# Mutating a nanobody against a STAS domain protein

The target was a STAS domain-containing protein from an unclassified Picosynechococcus.

Target sequence: MDINQQAVILRPNYTLVAPNLDGFWRSLHRAINDELSQEILVDLQQVEFIDSAAAVVLSQGTKLAEAHGKRLGCCGINSQVRMVLELTQMEQFVRIFENEAEFFTQTSQLFAA

Starting nanobody, numbered sequentially rather than by an antibody scheme: DVQLVESGGGLVQPGGSLRLSCAASESISIIEPMAWYRQGPGEQRELVAVIARGIPPYYADSVKGRFTISRDNAKNMVYLLMSNLRPEDTAVYYCNRFFGEPWGQGTQVTVSS

The two are predicted to dock like this:
């Protein structure tokens, strides 16, 4: 978990599937509740596979962050991860960016809406 | 310090139904995702269902179409309606915040002819 003054970046380096989701959720939940962070990015560059439970975790994290007035996004997804998000219909609940730079560049556009 | 108490378990025949209840000792924010888990003898605890605001409920594949999670925030209750029960559903069922701790005592569901 990378932390700076205004953002937290999570960079899991393992497959996100049901047996290991509780540790990931706790990290995400902690980032959302961090008083100093306003933005959370989940960098999935090193994640080769997710299952349907992982898609639920990402969507729940996004909604929880929004409820705390924070922006949560994901980046670096491969084709398998995108397919699972689409098949579970969770892509509409997860904010997907191409990379870290795009996430931070688009802050003003999302904020103004 | 919110305490969660599960109830409604029991002995039921295959094909039967049960409604499990989860009583919270005080209000839990409506935005906090709530979940049911279960643990069979000698097995790891598995996620069964998740309910959160703004997202369709999640169900494990083994229970889709048979179980329904619901929430009554006015009564501080979470429910799991289980229908068409099978012997494989035999387990101790736990209610918690999504991947929360600590765990309560659970409520035993036994499906046996």
């Amino acid at each position: 978990m990378d932390i700076n003054q205004q953002a937290v970046i999570l960079r899991p380096n393992y497959t996100l599937v049901a047996p290991n989701l509780d540790g990931f959720w706790r990290s995400l939940h902690r980032a959302i509740n961090d008083e100093l962070s306003q933005e959370i990015l989940v960098d999935l560059q090193q994640v080769e596979f997710i299952d349907s439970a992982a898609a639920v975790v990402l969507s729940q994290g996004t909604k929880l962050a929004e409820a705390h007035g924070k922006r949560l996004g994901c980046c670096g997804i491969n084709s398998q991860v995108r397919m699972v998000l689409e098949l579970t219909q969770m892509e509409q609940f997860v904010r997907i960016f191409e990379n870290e730079a795009e996430f931070f560049t688009q802050t003003s556009q999302l904020f103004a809406a | 310090d919110v305490q969660l108490v599960e109830s409604g378990g029991g002995l039921v025949q295959p094909g039967g139904s049960l409604r499990l209840s989860c009583a919270a000792s005080e209000s839990i924010s409506i935005i906090e995702p709530m979940a049911w888990y279960r643990q069979g003898p000698g097995e790891q605890r598995e996620l069964v269902a998740v309910i959160a605001r703004g997202i369709p409920p999640y169900y494990a594949d083994s229970v889709k179409g048979r179980f329904t999670i619901s929430r009554d925030n006015a009564k501080n209750m979470v429910y799991l309606l289980m229908s068409n029960l099978r012997p494989e559903d035999t387990a101790v069922y736990y209610c918690n915040r999504f991947f929360g701790e600590p765990w309560g005592q659970g409520t035993q569901v036994t499906v046996s002819s």

All structures and binding effects described here were computed, not measured.

## Mutant 1: A52G

In the nanobody's CDR2, A52 only grazed target Q60. With A52G, computed binding went up sharply, and the mutant became the incumbent. Glycine still just brushed Q60, but binder V50 gained contact with target V56, and binder Y58 hydrogen-bonded to target S52. Removing the methyl group probably let the loop settle more favorably.

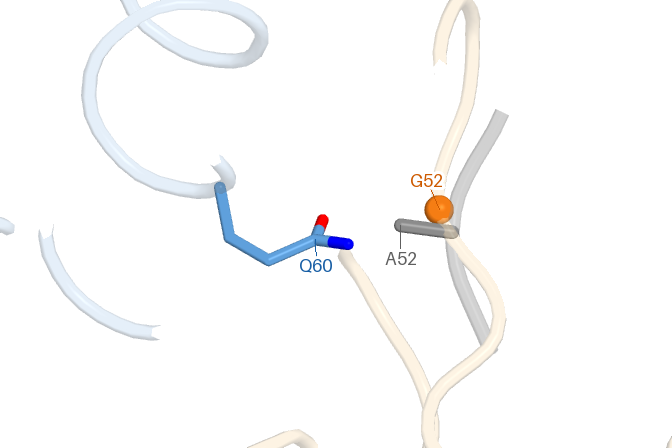
A52G beside target Q60, with the old side chain gray, the new one orange and target residues blue. Dashes in these pictures mark polar contacts in a single prediction; some don't hold up in repeat predictions, and the text doesn't count them.

## Mutant 2: Y58S and F99D

Y58 in CDR2 hydrogen-bonded to target S52 and touched V56 and M90, while F99 in CDR3 lay against target L21, D22, W25 and V57. The modelled interface deteriorated severely, so the incumbent stayed. No reliable pose emerged. Both mutations removed aromatic rings from largely hydrophobic patches, and either could have been responsible.

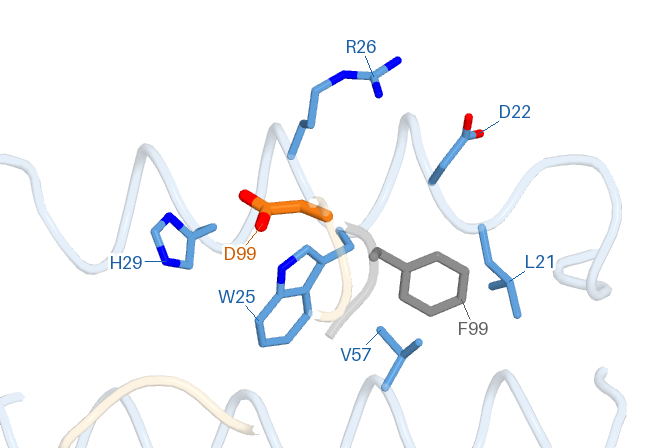
F99D, overlaid on the incumbent's pose, with target L21, D22, W25 and V57.

## Mutant 3: G54Q and P56L

In CDR2, G54 skimmed target K63 and F93, and P56 rested on F93. This pair ranked far lower and was dropped. The mutant could not be placed with confidence. Glycine and proline often shape turns, so replacing them may have distorted the loop.

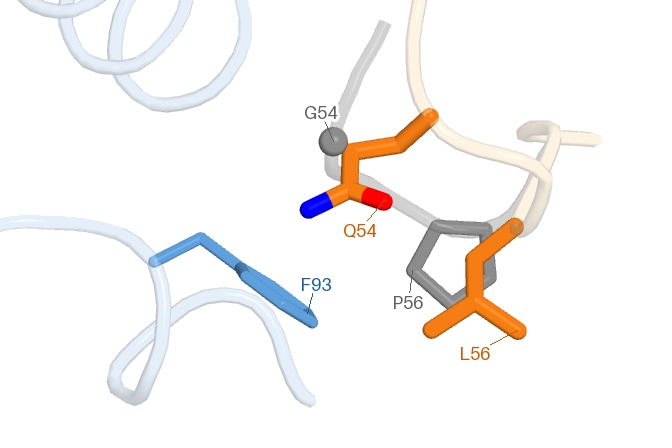
G54Q and P56L, overlaid on the incumbent's pose, near target F93.

## Mutant 4: R53F and Y58I

R53 in CDR2 had marginal contact with target K63, and Y58 met target S52, V56 and M90. The modelled interaction got much weaker, and neither mutation was kept. F53 made a backbone hydrogen bond to target Q60, but I58 retained only M90. In CDR1, I31 lost target H68 and E32 lost target H29. These losses may have outweighed the gains, though blame could not be assigned to one mutation.

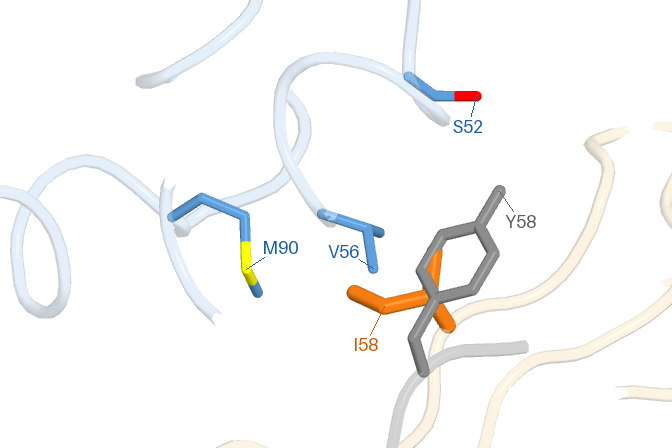
Y58I with target S52, V56 and M90.

## Mutant 5: I31N and F98L

I31 in CDR1 touched target L64, A67 and H68. F98 in CDR3 contacted target W25, V56, V57 and Q60, with a backbone hydrogen bond to W25. The modelled interface improved, making this the new incumbent.

N31 kept only A67, and L98 only W25, including the hydrogen bond. Binder P33 shifted from target L64 to Q60, and binder I55 gained target Q60 and M90. Binder V50 lost target V56, and Y58 lost its hydrogen bond. Smaller residues may have allowed a better overall seating, but neither could be credited alone.

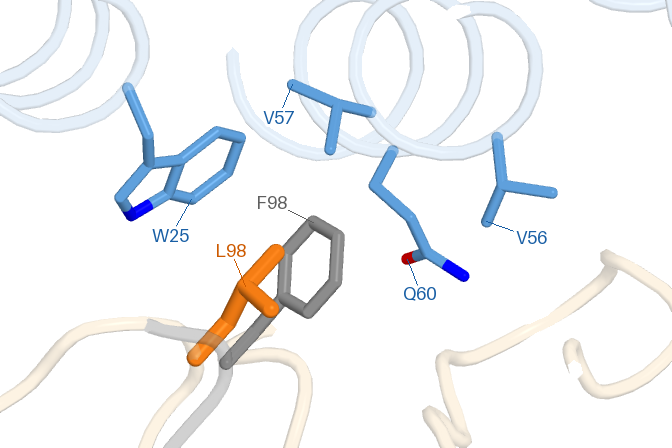
F98L with target W25, V56, V57 and Q60.

## Mutant 6: I55D

I55 in CDR2 nestled among target S59, Q60, K63, M90 and F93. Aspartate here was computed to be strongly unfavorable and was rejected. D55 hydrogen-bonded to S59 and Q60 and still touched K63 and F93, but lost M90. The new bonds probably could not repay the cost of stripping water from a charge in a partly hydrophobic site.

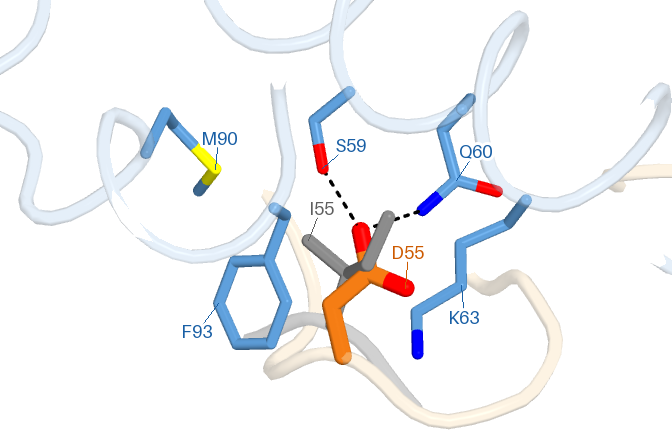
I55D among target S59, Q60, K63, M90 and F93.

## Mutant 7: I51N and Y58I

I51 in CDR2 scarcely reached target Q60, while Y58 now covered target S52, A53 and V56. Computed binding went down steeply, leaving the incumbent in place. N51 made no consistent target contact, and I58 touched V56 and M90. Isoleucine may have been a poor substitute for the broad ring, or asparagine may have disturbed the nanobody's own packing.

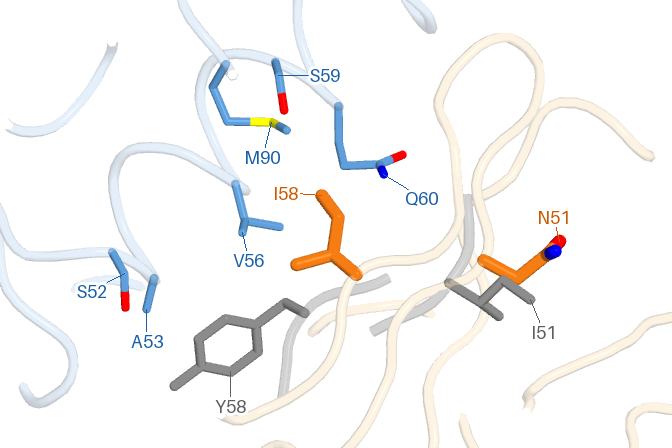
Y58I and I51N with target S52, A53, V56, Q60 and M90.

## Mutant 8: I55V and L98F

I55 sat against target S59, Q60, K63, M90 and F93, and L98 held target W25. The mutant ranked lower and was set aside. V55 kept the same partners, and F98 regained target V56, V57 and Q60, so the contacts did not explain the decline. Valine may have filled its site less snugly, or the restored ring may have hindered seating.

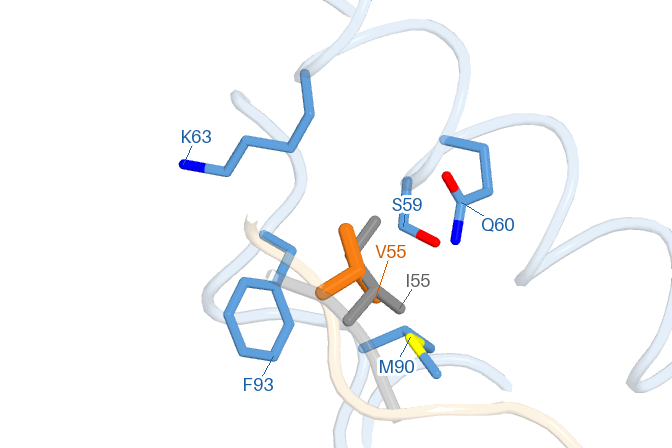
I55V with target S59, Q60, K63, M90 and F93.

## Mutant 9: R53D and Y58F

R53 lightly touched target Q60 and K63, and Y58 lay over target S52, A53 and V56. The modelled interaction got weaker, and the incumbent stood. D53 still grazed K63, and F58 kept all of tyrosine's partners. With so little change in contacts, it was unclear whether the charge reversal or the missing hydroxyl mattered.

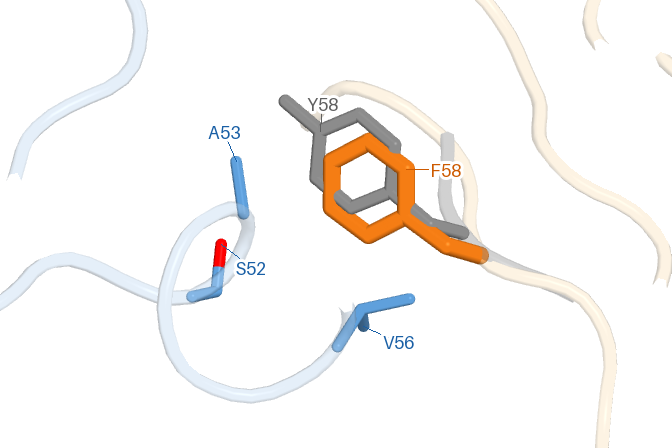
Y58F against target S52, A53 and V56.

## Mutant 10: G52S

Binder G52 made only glancing contact with target Q60. Serine ranked far lower and was not retained. It hydrogen-bonded to Q60, while binder L98 gained Q60 and F99 gained target V57. These additions did not account for the outcome. As alanine had also trailed glycine, even a small side chain probably crowded or strained the loop.

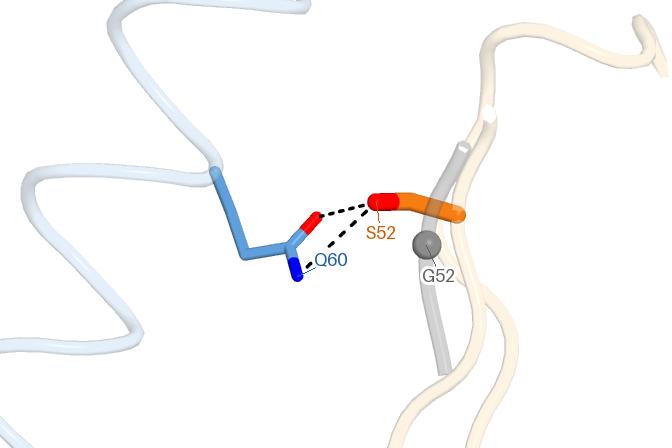
G52S beside target Q60.

## Mutant 11: G52F and I55L

G52 lay at the edge of target Q60, and I55 occupied the site lined by target M90 and F93. The modelled interface deteriorated greatly, and both mutations were discarded. The prediction gave no dependable pose. A ring at binder position 52 was a plausible cause, although leucine's effect was not isolated.

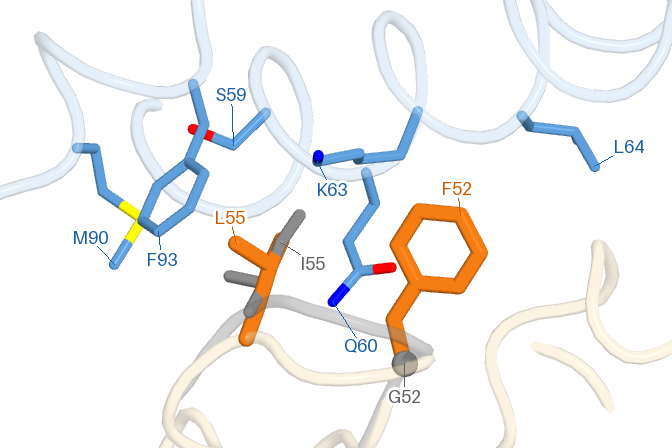
G52F and I55L, overlaid on the incumbent's pose, with target Q60, K63, M90 and F93.

## Mutant 12: G52Y and L98F

G52 brushed target Q60, while L98 touched target W25 and hydrogen-bonded to it through the backbone. Together the mutations were computed to be highly unfavorable, so the incumbent remained. The nanobody adopted a different pose, with Y52 against target L21, A53 and V57, and F98 against target S52, V56, T88 and M90. Because F98 had fitted the original pose before, tyrosine was the likelier cause of the move.

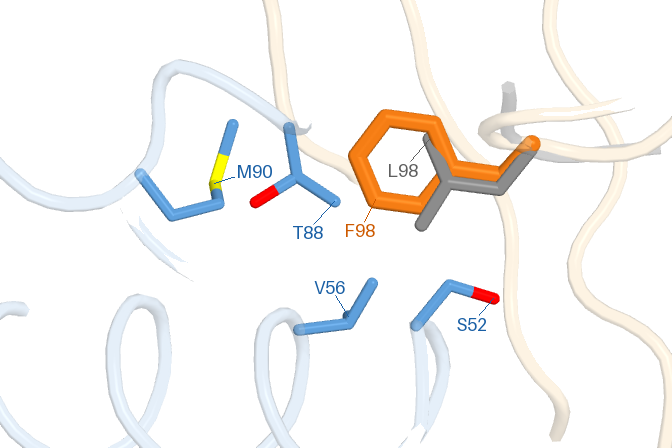
L98F with target S52, V56, T88 and M90, the incumbent overlaid on the new pose.

## Mutant 13: N31L

N31 in CDR1 touched target A67. With leucine, computed binding went down, and asparagine was retained. L31 also reached only A67, so the contacts offered no explanation. This peripheral position may simply have suited a polar side chain better.

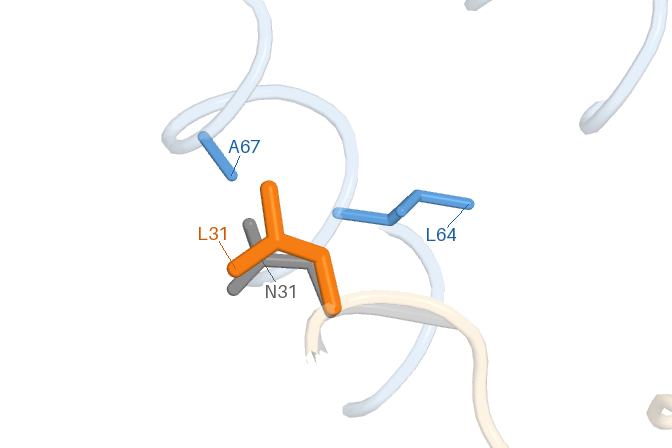
N31L near target L64 and A67.

## Mutant 14: G52K

G52 was only just in contact with target Q60. Lysine made the modelled interaction far weaker and was not carried forward. No trustworthy pose was found. A long, charged side chain probably could not be accommodated so near the target helix.

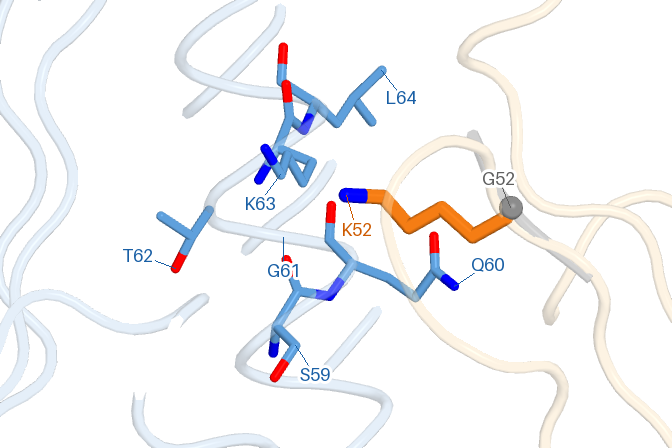
G52K, overlaid on the incumbent's pose, beside target S59 through L64.

## Mutant 15: F99L

F99 covered target L21, D22 and W25 and made a backbone hydrogen bond to target R26. The leucine mutant ranked below the incumbent and was dropped. L99 kept only W25, although binder V50 gained target V56 and L98 gained target Q60. Leucine seemed too small to span the patch that the ring had covered.

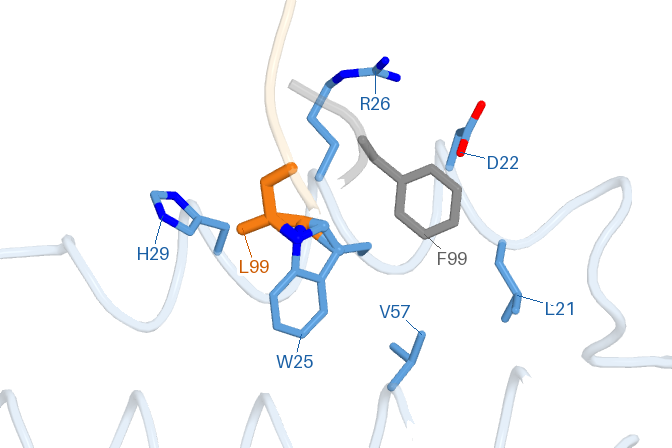
F99L with target L21, D22, W25 and R26.

## Mutant 16: G52E

Binder G52 again had only a slight contact with target Q60. Computed binding went down heavily with glutamate, and the incumbent was unchanged. The pose could not be predicted reliably. Since lysine had fared similarly, the trouble probably lay in having a side chain here, whatever its charge.

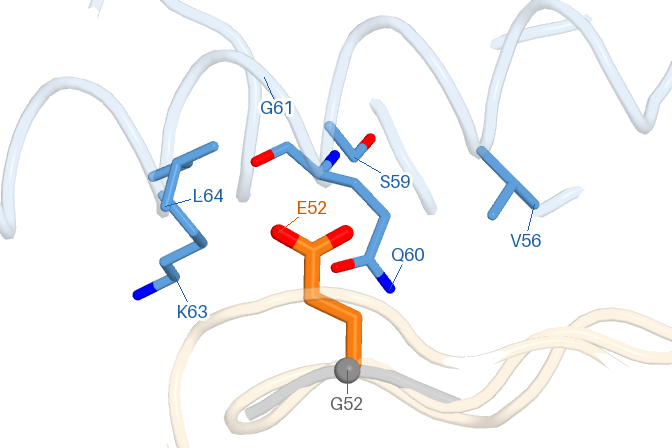
G52E, overlaid on the incumbent's pose, near target V56, S59, Q60 and K63.

## The final design

Mutant 5 was the best overall, carrying I31N, A52G and F98L. It ranked far higher than the starting nanobody, and its interface was predicted with confidence.

Final sequence: DVQLVESGGGLVQPGGSLRLSCAASESISINEPMAWYRQGPGEQRELVAVIGRGIPPYYADSVKGRFTISRDNAKNMVYLLMSNLRPEDTAVYYCNRLFGEPWGQGTQVTVSS

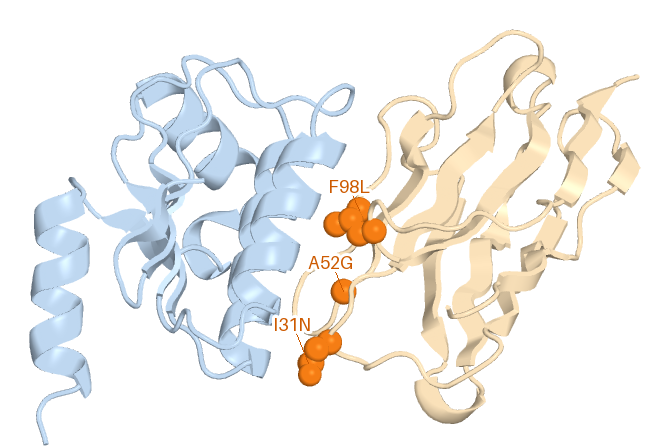
The final complex, with the target pale blue, the nanobody pale orange and side chains that differ from the start as orange spheres.

## What this target wants from a binder

The predictions favored hydrophobic contact across the target's helices. In CDR2, that meant isoleucine at 55 against target M90 and F93, with P56 also on F93. Tyrosine at 58 covered target S52, A53 and V56, though it was never replaced alone. The clearest preference was for glycine at binder position 52, near target Q60.

In CDR3, the predictions favored an aromatic ring at 99 over target L21, D22 and W25. L98 anchored on W25 with a backbone hydrogen bond, although its advantage over phenylalanine was never isolated. In CDR1, asparagine at 31 was preferred to leucine. Binder P33 on target W25 and Q60, the E32 hydrogen bond to target H29 and the E101 salt bridge to target R26 completed the interface, but went untested.

The predictions argued against any side chain at binder position 52, aspartate at 55, a smaller residue at 99, and replacing G54 and P56 together. Extra hydrogen bonds did not rescue serine at 52 or aspartate at 55, suggesting that fit mattered more on this surface than added polar contacts.